# Substitutions in a minibinder against a bacterial four helix bundle protein

The target is a four helix bundle protein from bacteria: MLKSYKDLEVYKISYKTALSLHQMTLEFPKHEQYELGSQMRRAATSIPLNIVEGFGRRSSSTDFKNFLRIALGSCNEVMVLLEMIKDLGYLENKVFQELNETYDHLARQIYRLLESWK

The starting minibinder is: MDVSEMRKKLEGMNKEEQKKVLDEFEKEAENFEGEEKKFIKSLIKSGRNGKDPKELILFVFFLLMFFSQ

Predicted starting complex, target first:
Amino acid sequence: MLKSYKDLEVYKISYKTALSLHQMTLEFPKHEQYELGSQMRRAATSIPLNIVEGFGRRSSSTDFKNFLRIALGSCNEVMVLLEMIKDLGYLENKVFQELNETYDHLARQIYRLLESWK
Amino acid sequence: MDVSEMRKKLEGMNKEEQKKVLDEFEKEAENFEGEEKKFIKSLIKSGRNGKDPKELILFVFFLLMFFSQ
């Protein structure tokens, strides 16, 4: 059934949201593009990369789970950064709520995969 | 070379080595067209201008490796 990391819903969501956050951060004032924007891009791209890296090592349940834990931590980091950029006025509240819900949902799905993987 | 091996390699790279990798990736990006090329080049630009570009560099490596298959 699972032939590739591309079959994982957590990968699909994390890849799409990383693209969205990349584009969003390019619209920040230039000084923030390379400060908070850079932090957001790093955290957001870390999620799909760790899922891919863990999936490649999935013959070891311990290895896969460890990478999923890292990806989960990056989700939490993105949500903190989203709140910061909203509070600083760079993100409309409606867009913040949509992205925050997306990352919260993604974090829950990563946690379920982590918990269920044998 | 996979993502894990590239991550380990990047952890040992200094700023000048990172710049050389981005230069090579920019040349490789010319082999793509349309939205993929635009996105890859945008990531490379972000990596050149960021304080801690390693994760973005790794993501560019992933995209280049994957789109070349």
């Amino acid at each position: 059934m699972l032939k590739s990391y591309k079959d994982l819903e957590v990968y699909k969501i994390s890849y799409k949201t990383a693209l969205s956050l990349h584009q969003m951060t390019l619209e920040f004032p230039k000084h923030e593009q390379y400060e908070l924007g850079s932090q957001m891009r790093r955290a957001a791209t870390s999620i799909p990369l760790n899922i891919v890296e863990g999936f490649g090592r999935r013959s070891s349940s311990t290895d896969f789970k460890n990478f999923l834990r890292i990806a989960l931590g990056s989700c939490n980091e993105v949500m903190v950064l989203l709140e910061m950029i909203k509070d600083l006025g760079y993100l409309e509240n409606k867009v913040f709520q949509e992205l925050n819900e997306t990352y919260d949902h993604l974090a829950r799905q990563i946690y379920r995969l982590l918990e269920s993987w044998k | 070379m996979d993502v894990s091996e590239m991550r380990k390699k990047l952890e040992g790279m200094n700023k000048e080595e990172q710049k050389k990798v981005l230069d090579e990736f920019e040349k490789e990006a010319e082999n793509f067209e349309g939205e993929e090329k635009k996105f890859i080049k945008s990531l490379i630009k972000s990596g050149r201008n960021g304080k801690d570009p390693k994760e973005l560099i790794l993501f560019v490596f992933f995209l280049l490796m994957f789109f070349s298959q």

All structures and effects on binding described here come from computation, not from measurement.

1. What does E55T, in the binder's fourth helix, do to the starting design? The mutant ranks worse, so the start remains the template, the best design so far. Binder Glu55 hydrogen-bonds to target Ser46 and rests against target Arg42 and Leu49. Threonine is shorter and uncharged and probably cannot do the same, though the mutant yields no reliable complex to inspect.

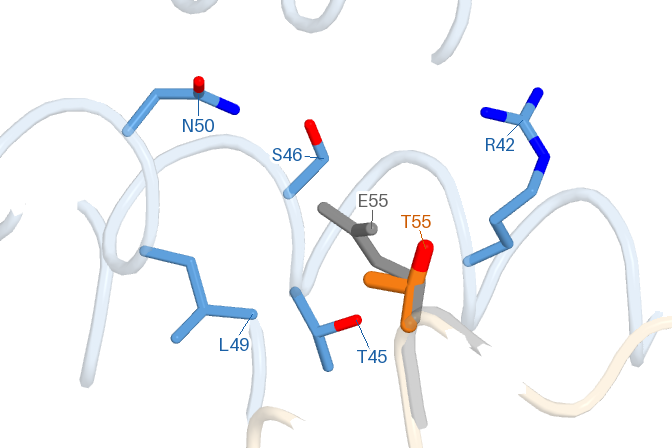
E55T, with the old side chain in gray, the new one in orange, and target Arg42, Ser46 and Leu49 among the residues in blue. In every panel, a dashed line is a polar contact in that particular model; the discussion ignores those that don't recur across predictions.

2. How does L58K, a turn further along that helix, compare? It ranks worse than the template. Binder Leu58 meets target Leu49, one hydrophobic side chain against another. The lysine's placement is uncertain, but holding a charge against leucine is likely to be costly.

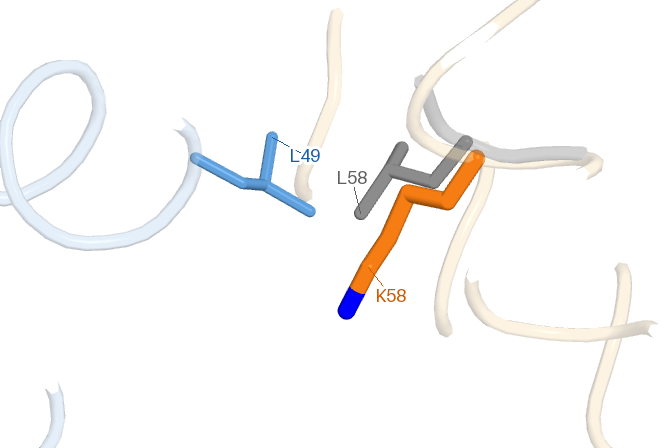
L58K beside target Leu49.

3. What follows from R7N in the first helix? The ranking is worse. Binder Arg7 forms a salt bridge with target Glu53. Asparagine has neither the charge nor the reach of arginine, which may be why this mutant cannot be placed on the target with confidence.

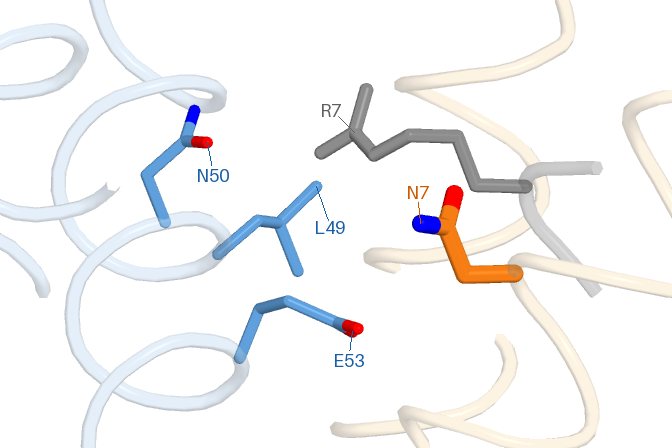
R7N with target Leu49, Asn50 and Glu53.

4. And if F59Y adds a hydroxyl to a ring in the fourth helix? This mutant ranks worse. Binder Phe59 sits among target Tyr15, Thr45, Pro48 and Leu49. No dependable arrangement emerges for tyrosine, but this largely nonpolar patch plausibly has little use for a polar group.

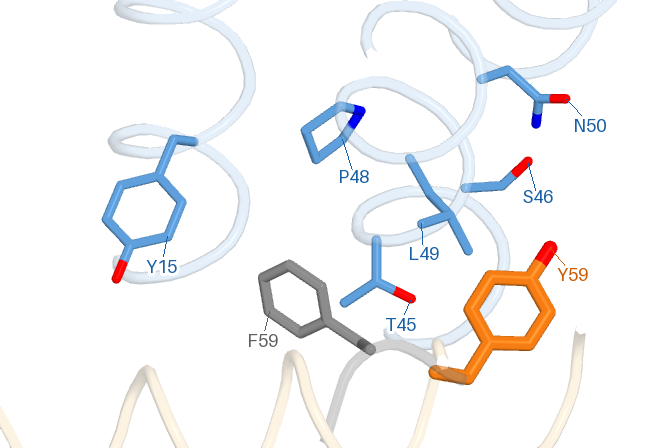
F59Y among target Tyr15, Thr45, Pro48 and Leu49.

5. What happens when L43Y and G47A enter the third helix together? The mutant ranks far better and becomes the template. Binder Leu43 lay against target His22. Tyr43 keeps that contact, extends to target Leu19 and Thr45, and hydrogen-bonds to the backbone of target Ala18. Binder position 47 has no steady contact before or after, although alanine generally stabilizes a helix more than glycine does. Either substitution could contribute, and the pair does not separate them.

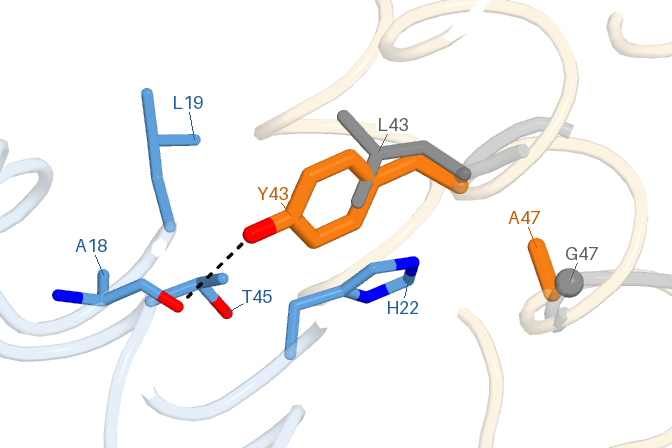
L43Y and G47A with target Ala18, Leu19, His22 and Thr45.

6. Where do S4Y and R7K, both in the first helix, leave the design? It ranks far worse, with no trustworthy binding geometry. Binder Ser4 hydrogen-bonds to target Glu53 and Arg57, next to the salt bridge from binder Arg7. Tyrosine may crowd that spot, and lysine keeps the charge but changes its reach and shape. The blame cannot be assigned to either alone.

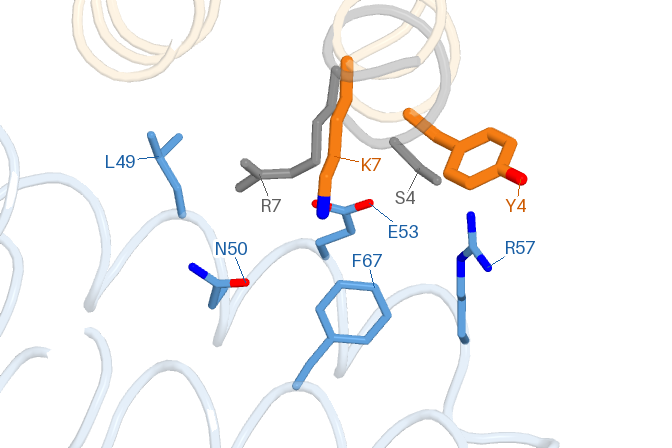
S4Y and R7K, laid onto the template's pose, near target Glu53 and Arg57.

7. What is the effect of L56F in the fourth helix? The result ranks far worse. Binder Leu56 touches target Arg41, and phenylalanine reaches target Arg42 as well. Meanwhile binder Ser46 loses its packing against Arg41, and binder Lys51 loses its salt bridge to target Glu35. The larger ring seems to gain its contact at its neighbors' expense.

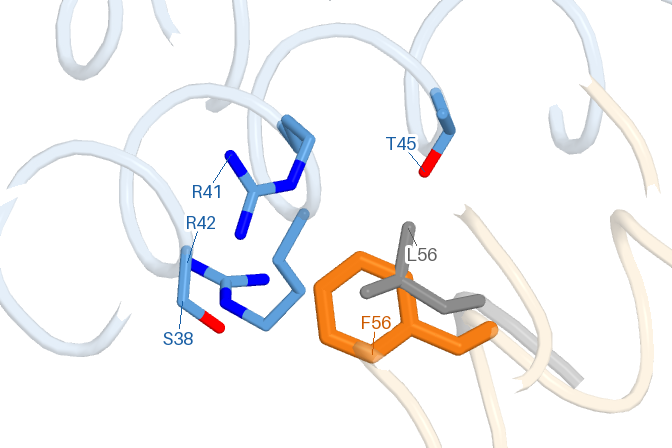
L56F with target Ser38, Arg41, Arg42 and Thr45.

8. How does G50D fare, in the loop between the third and fourth helices? It ranks better and is carried forward in the template. Binder Gly50 only grazed target Ser38, whereas Asp50 lies against target Arg42 and forms a salt bridge with it. Nearby hydrogen bonds rearrange and binder Glu55 stops packing against Arg42, but the new charge pair is the likeliest source of the gain.

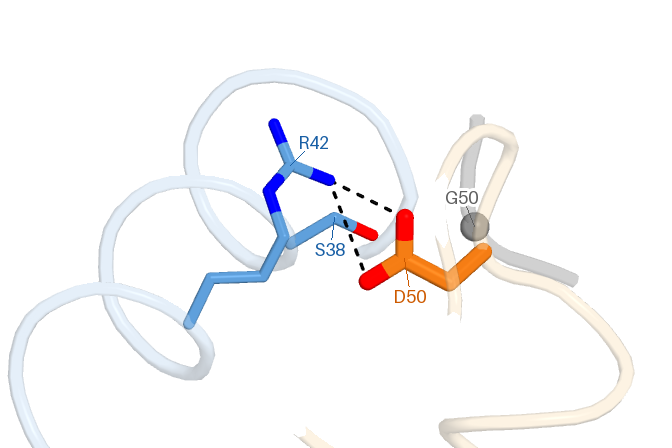
G50D beside target Ser38 and Arg42.

9. What if F59Q puts an amide in place of the ring? The mutant ranks far worse. In this template, binder Phe59 contacts target Tyr15, Leu19, Thr45 and Leu49. Gln59 keeps only Thr45 of these and turns to target Arg42, hydrogen-bonding to its backbone. Binder Tyr43 also loses its bond to target Ala18. The new hydrogen bond apparently cannot repay the lost hydrophobic packing.

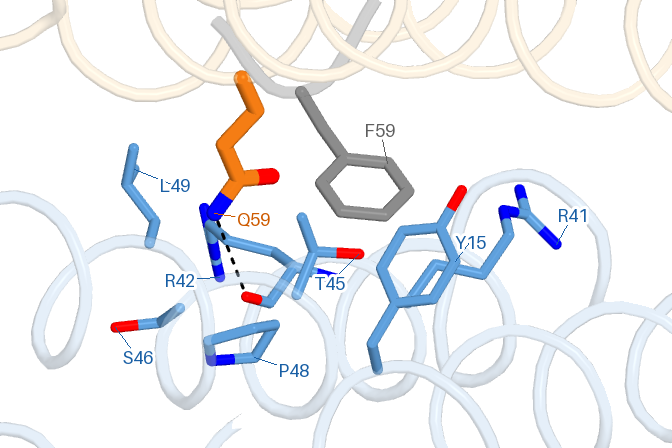
F59Q with target Tyr15, Arg42, Thr45 and Leu49.

10. What comes of F62V, further along the fourth helix? It ranks far worse than the template. Binder Phe62 spans target Tyr5, Tyr11, Tyr15, Leu49 and Val52. Valine is also hydrophobic, but it is presumably too small to cover this aromatic-rich surface, and the modelled complex becomes unreliable.

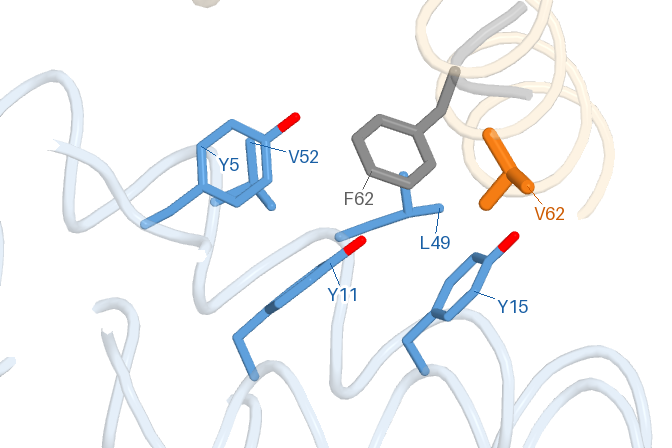
F62V, laid onto the template's pose, among target Tyr5, Tyr11, Tyr15, Leu49 and Val52.

11. How does the same helix respond to F59N? The design ranks far worse and has no clear position on the target. Asparagine is small and polar, an unlikely stand-in for a ring against target Tyr15, Leu19 and Leu49. Like tyrosine and glutamine, it brings polarity to a site that appears to prefer plain hydrocarbon.

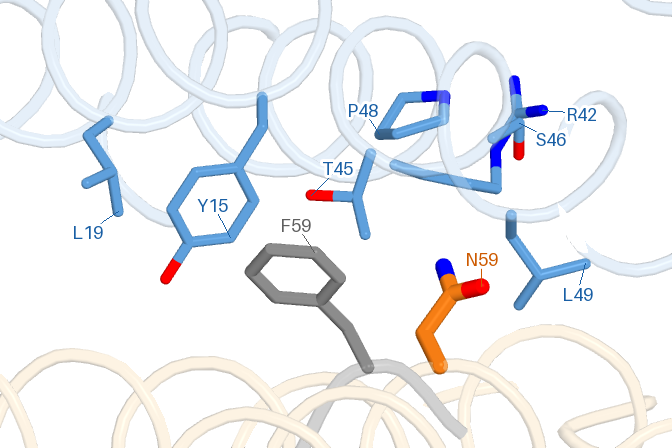
F59N with target Tyr15, Leu19, Thr45 and Leu49.

12. What about V3L in the first helix combined with E55D in the fourth? Together they rank worse. Binder Val3 touched target Glu53, while Leu3 meets target Leu49 and Val52 instead. Binder Asp55 only brushes the target and lacks glutamate's hydrogen bond to target Ser46. The salt bridge from binder Lys51 to target Glu35 also disappears. The shorter acid is a reasonable suspect, but its effect is not isolated here.

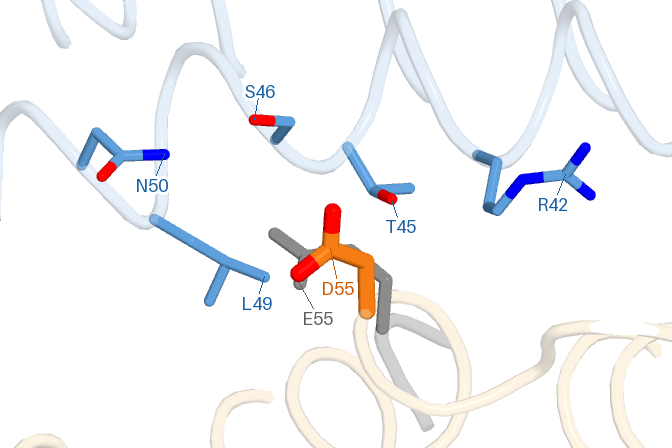
E55D with target Arg42, Thr45, Ser46 and Leu49.

13. Where does S46T, in the binder's third helix, land? It ranks about the same, and the template keeps its serine. Binder Ser46 hydrogen-bonds to target His22 and leans on target Arg41, while threonine packs against both without that bond. Binder Asp50 gains a salt bridge to Arg41 but loses its packing against target Arg42. The gains and losses may simply cancel.

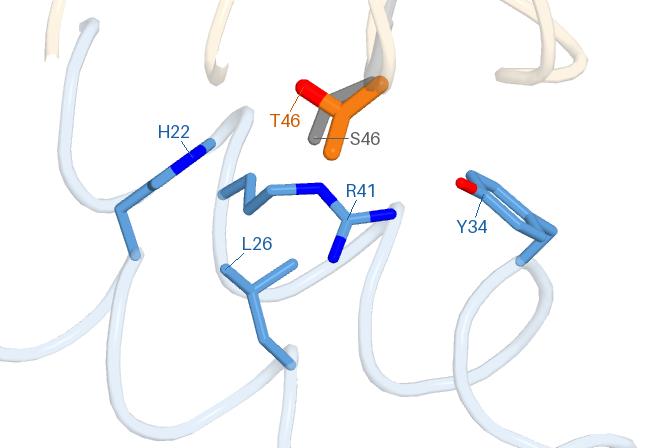
S46T with target His22, Leu26, Tyr34 and Arg41.

14. What does E55M do in the fourth helix? It makes the design rank far worse, leaving the bound arrangement in doubt. Methionine is long enough that it might still meet target Leu49, but it cannot reproduce glutamate's hydrogen bond to target Ser46. Taken with threonine and aspartate, this suggests that the position needs both reach and a strong hydrogen-bond acceptor.

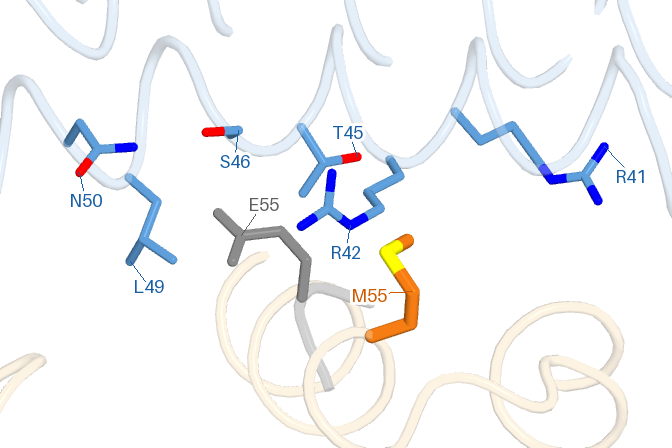
E55M with target Arg42, Ser46 and Leu49.

15. How does K51H, in the loop before the fourth helix, turn out? This mutant ranks far worse. Binder Lys51 pairs with target Glu35, and histidine, shorter and mostly uncharged at neutral pH, would be expected to give up that salt bridge. The predicted complex is too uncertain to confirm it.

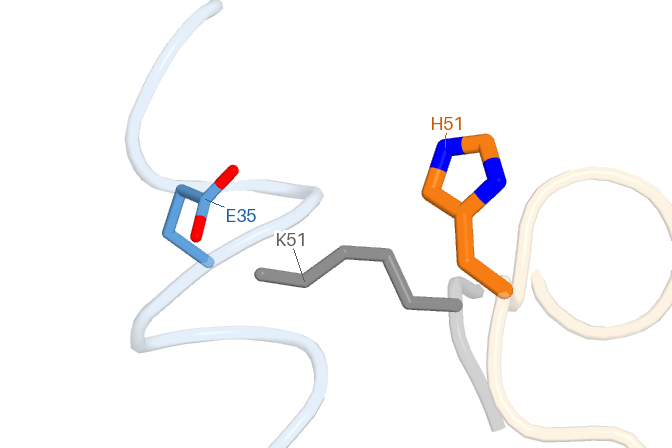
K51H beside target Glu35.

16. What does F39I bring about in the third helix? It ranks better and becomes the template. Binder Phe39 touched target Leu19 and Gln23, and Ile39 retains only Leu19. An aliphatic side chain is a natural partner for leucine, but the contacts do not explain the improvement.

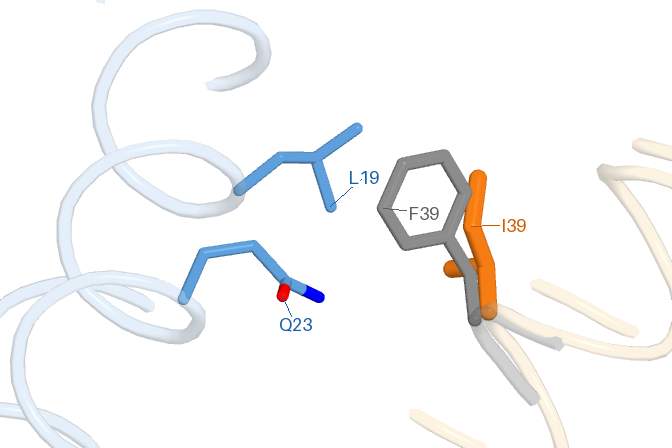
F39I with target Leu19 and Gln23.

The best design overall carries F39I, L43Y, G47A and G50D. It ranks far better than the start, and its interface is predicted with confidence. Its sequence is: MDVSEMRKKLEGMNKEEQKKVLDEFEKEAENFEGEEKKIIKSYIKSARNDKDPKELILFVFFLLMFFSQ

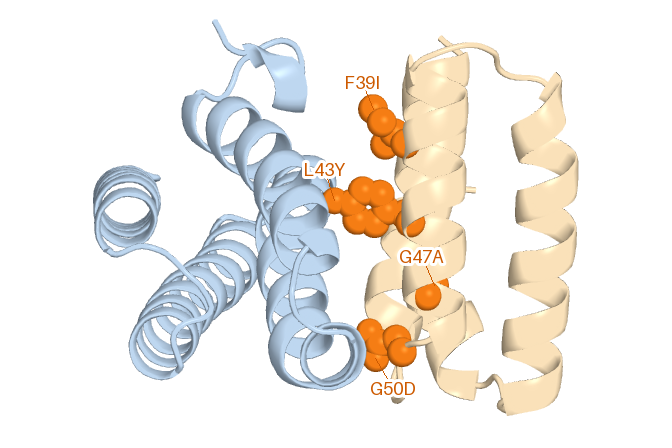
The whole final complex, with the target in pale blue, the binder in pale orange and the side chains that differ from the start as orange spheres.

What, then, does this target want from a binder? The predictions favor a hydrophobic face on the fourth helix, with binder Leu58, Phe59 and Phe62 gathered around target Leu49 and the rings extending to the target's tyrosines. On the third helix, they favor isoleucine at 39 against target Leu19, and tyrosine at 43, tested only together with alanine at 47, reaching target His22 and the backbone of Ala18.

Around this core, they favor matched polar partners: binder Arg7 and probably Ser4 with target Glu53, binder Asp50 with target Arg42, binder Lys51 with target Glu35, and binder Glu55 with target Ser46. They disfavor a polar group at binder position 59, lysine at 58, a small side chain at 62, a bulky ring in place of Leu56, and replacements at 7, 51 or 55 that give up charge or reach.